# Changing a minibinder against an OmpR/PhoB-type domain

Our target was a bacterial OmpR/PhoB-type domain-containing protein.

Target sequence: MGTLIIDLDKFEVTAEGAKVELTATEFKILQLLASRRGRVLTRDQILDFLWGTEKAVVDRTVDVHIRNLREKLGAAASLIKNIRGVGYKLEE

Starting minibinder: SPIWKTILVRRSTVGGLTYVDTYEMSNRGTLRVNRYLVKKKGRLALEEFMLDVDDEDDMEVLRQVVDRFTGGDEEFYRRVLRRALRERRAQ

Predicted complex (target, then binder):
Amino acid sequence: MGTLIIDLDKFEVTAEGAKVELTATEFKILQLLASRRGRVLTRDQILDFLWGTEKAVVDRTVDVHIRNLREKLGAAASLIKNIRGVGYKLEE
Amino acid sequence: SPIWKTILVRRSTVGGLTYVDTYEMSNRGTLRVNRYLVKKKGRLALEEFMLDVDDEDDMEVLRQVVDRFTGGDEEFYRRVLRRALRERRAQ
């Protein structure tokens, strides 16, 4: 059972009843996925949200950040789905 | 818990903002790269990369991240790489 609570007012995340320390980038990714819950976001869409038009950032950077995010979320990581060939989504 | 050794630290100022980038090597073959924004009190963790030094794809991410953080300082990148691999071989 993966319990995930995102408090946008306090910029806090709780997974499995414990606070999780995220970098600003990790929090933004989680916030973006949660705002579009159930919808797949491509790596380009995530890149554009995080860095806008900055072209020095590549798709694999997103994968590394999501890997870190999933590690920090523990059991709640199962809520973040990798849709092969498309991108990522946060399930309900 | 892994044991971390700092192999390099770099400070830079861009647009009036001061960043501290840390490069740390674990005793388990992980290179941890962090970028912090220096604040009046403390610092804000902006980005963190946990990279397996034995993974070619992760090491390509390292190259690209250092390129972005330093504005293309290849000498600094080579220094990071050499120190990380030296630490790995000592394990």

Every structure and binding verdict here came from a computed prediction of the interface, not a measurement.

## Ala45Gly + Phe49His + Asp57Glu

Prediction placed the binder mutant Ala45Gly + Phe49His + Asp57Glu far below the starting design, our first incumbent. On the binder's fourth strand, Ala45 had rested on target Thr23 and paired backbones with target Ala24, while Phe49 had covered target Thr61, Val64 and His65. The mutant had no reliable placement. A floppier strand or a more polar ring might explain that, but neither was tested alone.

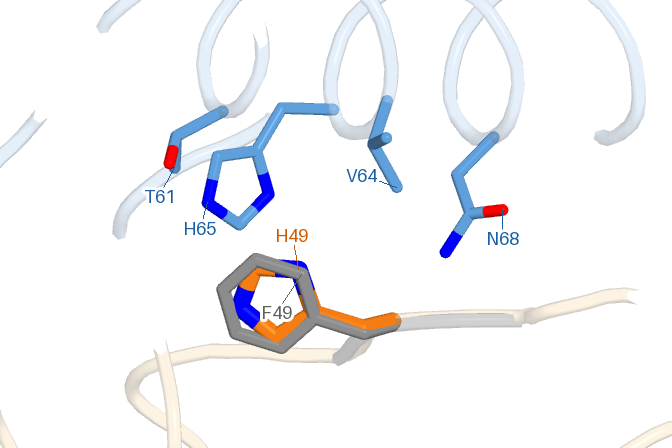
Phe49His, overlaid on the earlier pose near target Thr61, Val64 and His65, with the old side chain gray, the new one orange and target residues blue. Here and below, any dashes link polar atoms that lie close in one sampled model; the description keeps to bonds found in a majority of the models.

## Leu46Val + Glu48Lys + Val61Ile

The binder bearing Leu46Val + Glu48Lys + Val61Ile was predicted to underperform the incumbent badly. Binder Glu48 had formed a salt bridge with target Lys72, so charge reversal was a natural suspect. With three changes and no trustworthy model of the complex, it remained only a suspect.

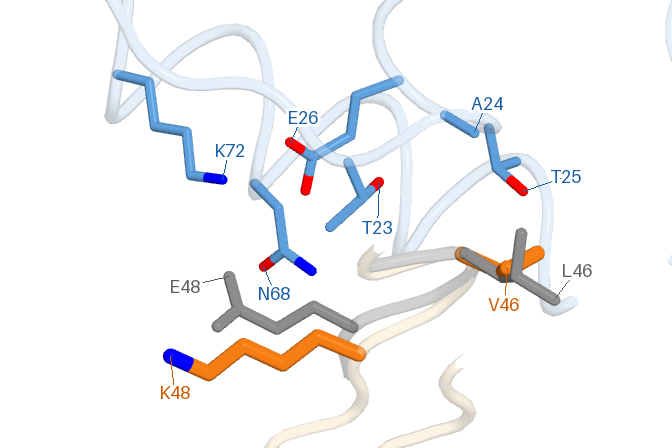
Glu48Lys and Leu46Val near target Thr25, Glu26, Asn68 and Lys72.

## Phe49Leu

For predicted binding, Phe49Leu was beneficial. Leucine kept the packing against Val64 and His65 on a target helix but gave up target Thr61. Fewer contacts made a better design here, perhaps because a smaller hydrophobic side chain fitted more comfortably. This mutant became the incumbent.

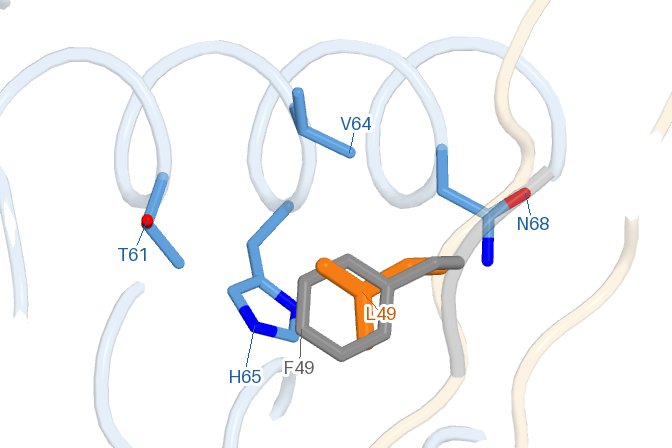
Phe49Leu beside target Thr61, Val64 and His65.

## Leu46Val + Asp57Ser + Val61Leu

Leu46Val + Asp57Ser + Val61Leu yielded a binder expected to grip far less firmly than the incumbent. Binder Val46 preserved the backbone hydrogen bonds to target Thr25. On the binder's first helix, however, Ser57 lost the salt bridge to target Arg60, and Leu61 lost touch with target Val64. Binder Leu51 also left that valine, and binder Asp58 parted from target Arg67, suggesting that the disturbance had spread.

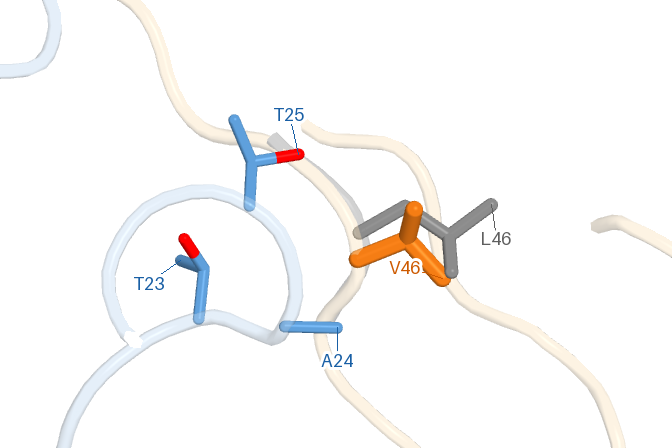
Leu46Val alongside target Thr23, Ala24 and Thr25.

## Glu48Ser

With Glu48Ser introduced, we saw much looser predicted binding. The glutamate had hydrogen-bonded to target Asn68 and paired with target Lys72, whereas serine offered only a backbone bond to that asparagine. Those interactions apparently outweighed any repulsion from nearby target Glu26.

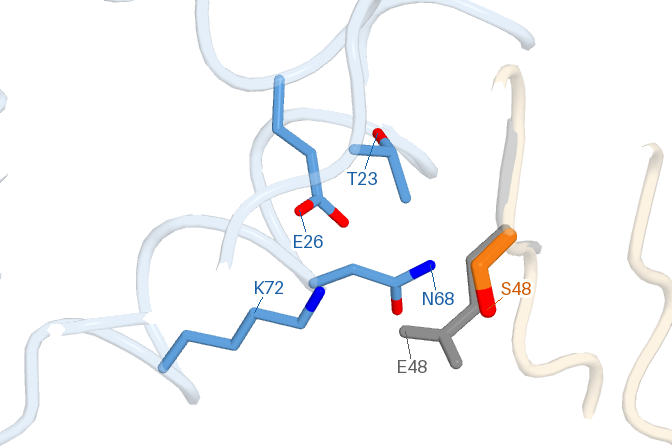
Glu48Ser among target Glu26, Asn68 and Lys72.

## Leu46Ile + Leu49Phe + Arg68Lys

Under Leu46Ile + Leu49Phe + Arg68Lys, the modelled interface became weaker. Binder Ile46 added a backbone bond to target Thr23, and Phe49 regained target Thr61, while Lys68 kept target Val57 but lost target Trp51. Undoing the helpful leucine probably contributed, and leaving the tryptophan may have too.

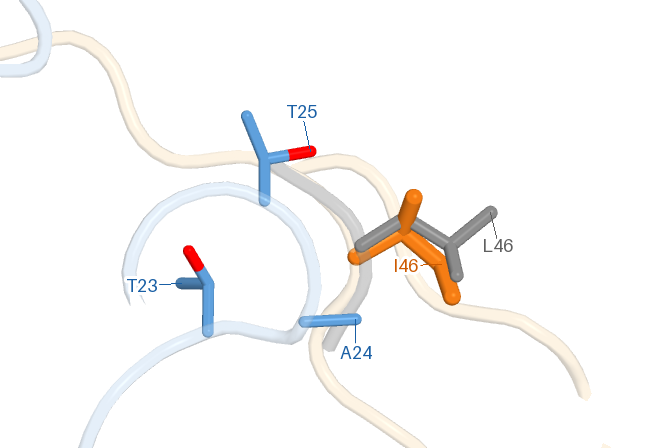
Leu46Ile next to target Thr23, Ala24 and Thr25.

## Glu47Lys

Modelling put Glu47Lys far below the incumbent. The glutamate had both packed against and hydrogen-bonded to target His65, and with lysine no convincing complex emerged. A long, positive side chain unable to accept a hydrogen bond plausibly made a poor partner for that histidine.

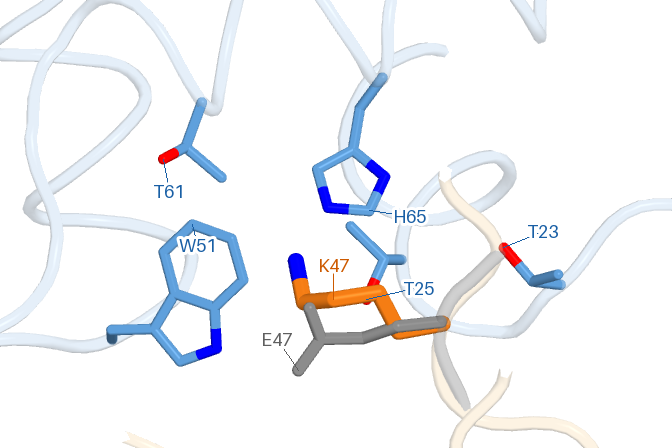
Glu47Lys, overlaid on the earlier pose near target Thr25, Trp51 and His65.

## Asp57Glu

The binder bearing Asp57Glu performed about like the incumbent in prediction. The longer acid kept both the packing and the salt bridge with target Arg60, and binder Asp58 gained a bridge to the same arginine. The extra pairing brought no evident benefit, so Asp57 stayed in the binder.

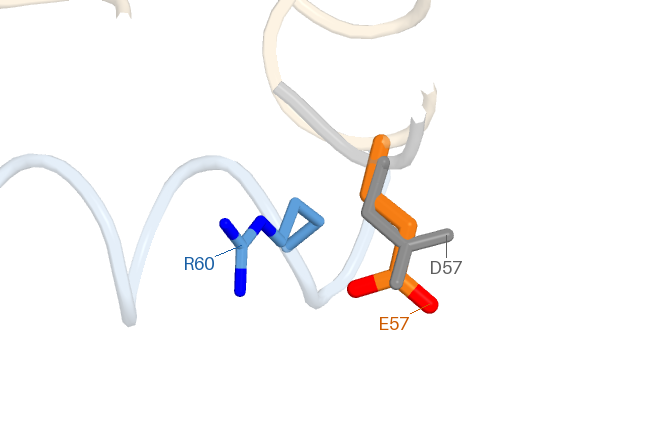
Asp57Glu facing target Arg60.

## Met50Glu

For computed binding, Met50Glu was severely detrimental. Binder Met50 had bonded through its backbone to target Arg67. In the mutant the binder shifted, and Glu50 took up target Asn68 and Lys72, the partners of binder Glu48 in the incumbent. Binder Ala45 and Leu46 lost their backbone pairing with target Ala24 and Thr25. The new acid may have pulled the strand out of register.

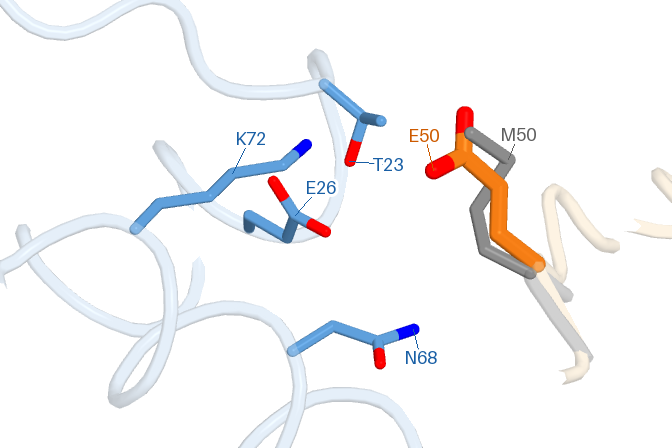
Met50Glu near target Glu26, Asn68 and Lys72, with the old binder overlaid on the new pose.

## Leu49Ala + Leu51Phe + Arg68Met

Leu49Ala + Leu51Phe + Arg68Met gave a binder with a far weaker predicted grip. Both binder leucines had leaned on target Val64, so shrinking one and enlarging the other could have spoiled that fit. The mutant's position was too uncertain to check this, or to judge the methionine.

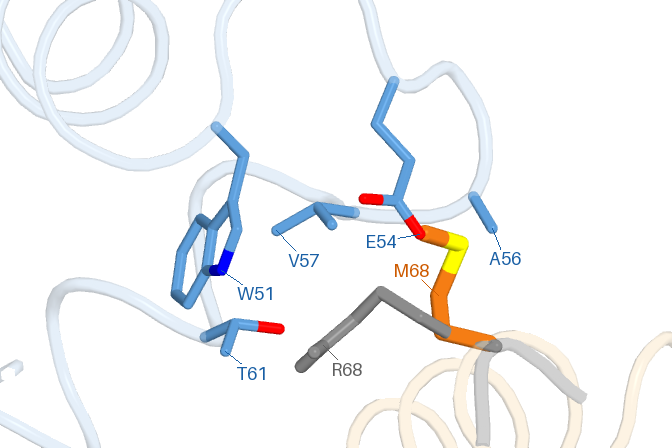
Arg68Met, overlaid on the earlier pose near target Trp51 and Val57.

## Asp57Tyr

When Asp57Tyr went in, predicted binding held about steady. Tyrosine still lay against target Arg60 but could not form the salt bridge, which therefore seemed dispensable. The change was not kept.

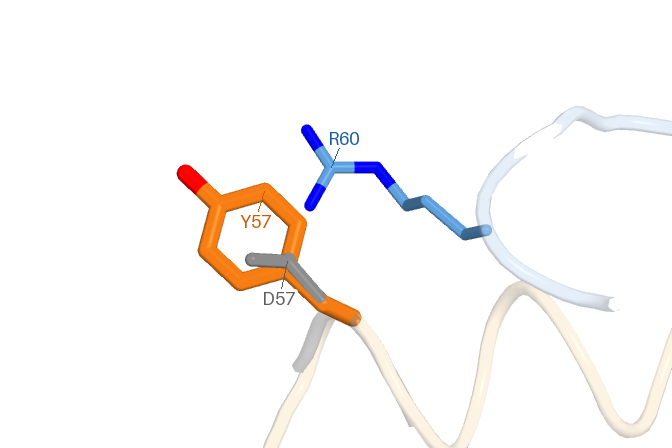
Asp57Tyr beside target Arg60.

## Glu47Gln + Gln64Ser + Arg68Met

Under Glu47Gln + Gln64Ser + Arg68Met, the predicted interface became stronger. Binder Gln47 kept its hold on target His65 and added packing against target Trp51. Binder Ser64 gained a hydrogen bond to the backbone of target Val58, in a loop, while Met68 covered target Trp51 and Val57 as arginine had. Elsewhere, binder Glu60 paired with target Arg60, and binder Val61 reached target Thr61.

Uncharged side chains may have suited the tryptophan's surroundings, though no single change could claim the credit. All three joined Phe49Leu in the new incumbent.

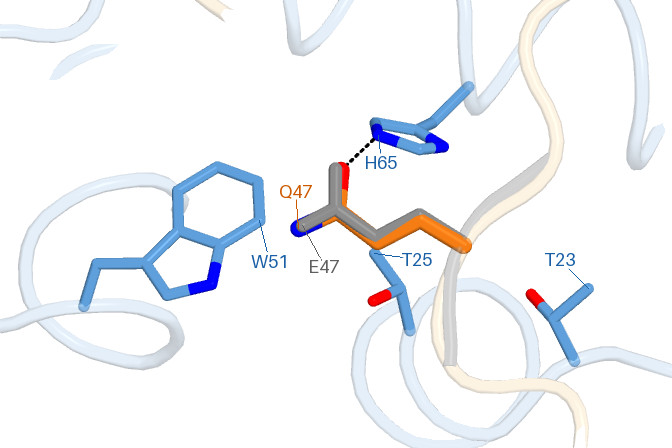
Glu47Gln among target Thr25, Trp51 and His65.

## Val65Tyr

The calculation ranked Val65Tyr below the incumbent. Valine had only grazed target Thr61, and tyrosine merely brushed target Val57. Meanwhile, binder Gln47 switched its hydrogen bond from target His65 to target Thr25, and binder Glu60 lost its salt bridge. The bulky ring seemed to unsettle other contacts while offering little itself.

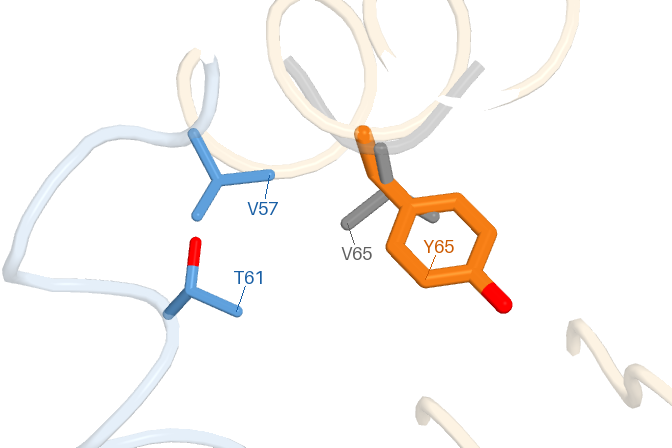
Val65Tyr near target Val57 and Thr61.

## Met68Trp

The binder carrying Met68Trp was predicted to perform much like the incumbent. The new ring retained target Trp51 and Val57 and reached target Lys55, while binder Glu60 traded its salt bridge for contact with target Val58. There was apparently room for bulk but no net reward, and methionine stayed.

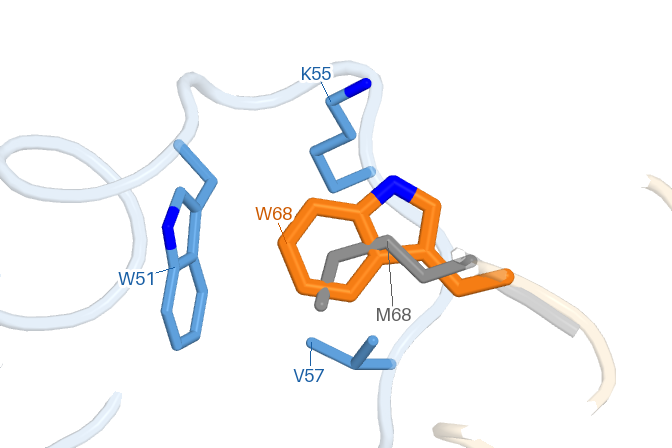
Met68Trp beside target Trp51, Lys55 and Val57.

## Leu51Glu

For predicted binding, Leu51Glu was highly detrimental. Leucine had sat against target Val64, and the mutant found no dependable binding position. Pressing a charge against that hydrophobic side chain would likely have cost the acid its surrounding water.

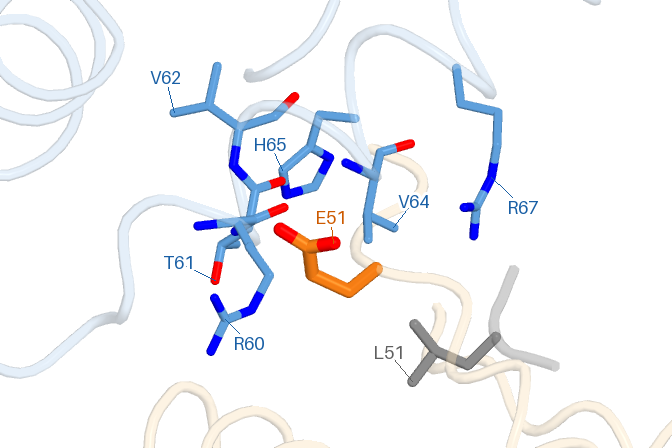
Leu51Glu, overlaid on the earlier pose near target Arg60, Val64 and Arg67.

## Gln47Asp + Met50Lys + Ser64Gln

Gln47Asp + Met50Lys + Ser64Gln produced a binder expected to hold on much less firmly. Binder Lys50 gained a hydrogen bond to target Asn68 and a salt bridge to target Glu71. But binder Asp47 bonded to target Thr25 instead of His65 and left target Trp51, while binder Gln64 lacked the bond to target Val58. The new polar contacts evidently did not rescue the combination.

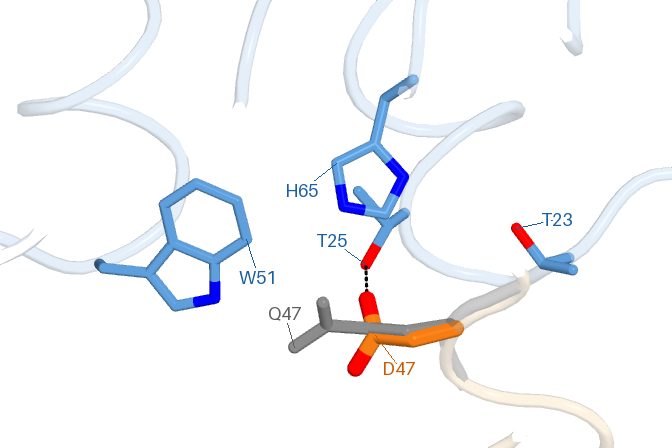
Gln47Asp among target Thr25, Trp51 and His65.

## Leu46Met + Gln47His + Ser64Tyr

With Leu46Met + Gln47His + Ser64Tyr, we saw far looser modelled binding. Packing actually spread, with binder Met46 reaching target Ala24 and binder Tyr64 reaching target Val57. Yet binder His47 hydrogen-bonded to target Thr25 rather than His65, and the serine's bond to target Val58 was gone. Those specific bonds may have mattered more than added bulk.

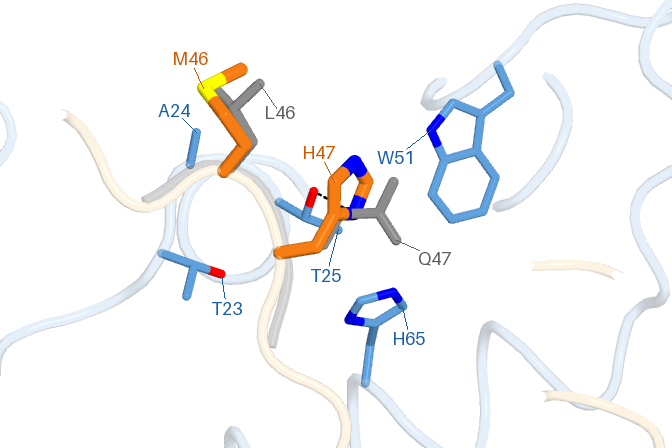
Gln47His and Leu46Met near target Ala24, Thr25, Trp51 and His65.

## Gln47Asp + Leu49Phe + Ser64Glu

Under Gln47Asp + Leu49Phe + Ser64Glu, the computed interface weakened. Binder Asp47 left target Trp51 and His65 for target Thr25, and binder Glu64 touched target Val58 without hydrogen-bonding to it. Binder Phe49 restored a ring that had already fared worse than leucine. Any of the three could have contributed.

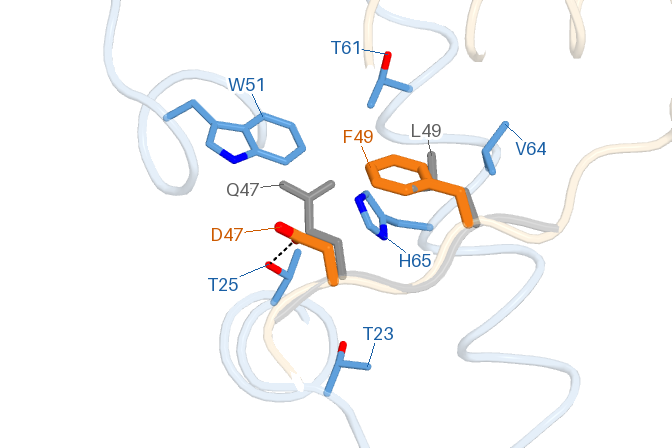
Gln47Asp and Leu49Phe near target Thr25, Trp51, Thr61, Val64 and His65.

## Glu47Gln + Phe49Leu + Gln64Ser + Arg68Met

The best design overall carried these four changes. It was predicted to bind better than the start, with a confidently modelled interface.

Final sequence: SPIWKTILVRRSTVGGLTYVDTYEMSNRGTLRVNRYLVKKKGRLALQELMLDVDDEDDMEVLRSVVDMFTGGDEEFYRRVLRRALRERRAQ

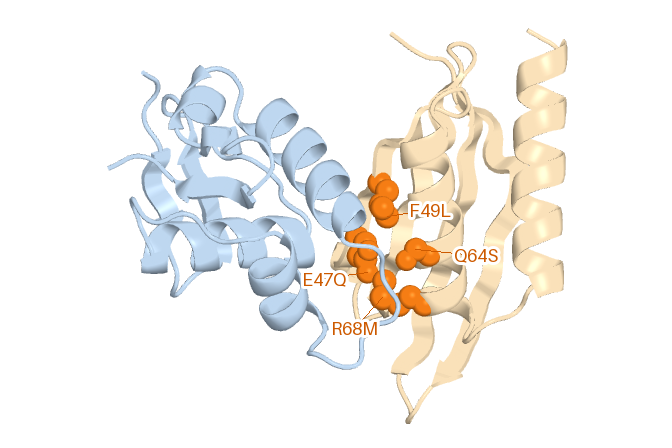
The final complex, with the target pale blue, the binder pale orange and side chains differing from the start as orange spheres.

So what did this target want? The predictions favored a binder strand whose positions 45 and 46 paired backbones with target Ala24 and Thr25. Along that strand, they favored Gln47 hydrogen-bonding to target His65, an acid at 48 for target Lys72, and leucines at 49 and 51 against target Val64.

On the binder helix, the favored design had valine at 61 against the same hydrophobic patch, a small serine at 64 bonding to target Val58, and methionine at 68 over target Trp51 and Val57, where tryptophan did about as well. Binder position 57 tolerated either acid or tyrosine. The preferences for binder Gln47, Val61, Ser64 and Met68 rested on combined changes and were less certain.

The predictions argued against giving the binder lysine at 47, serine at 48, glutamate at 50 or 51, or tyrosine at 65. Above all, they favored keeping the strand seated and its hydrophobic packing intact over simply adding contacts.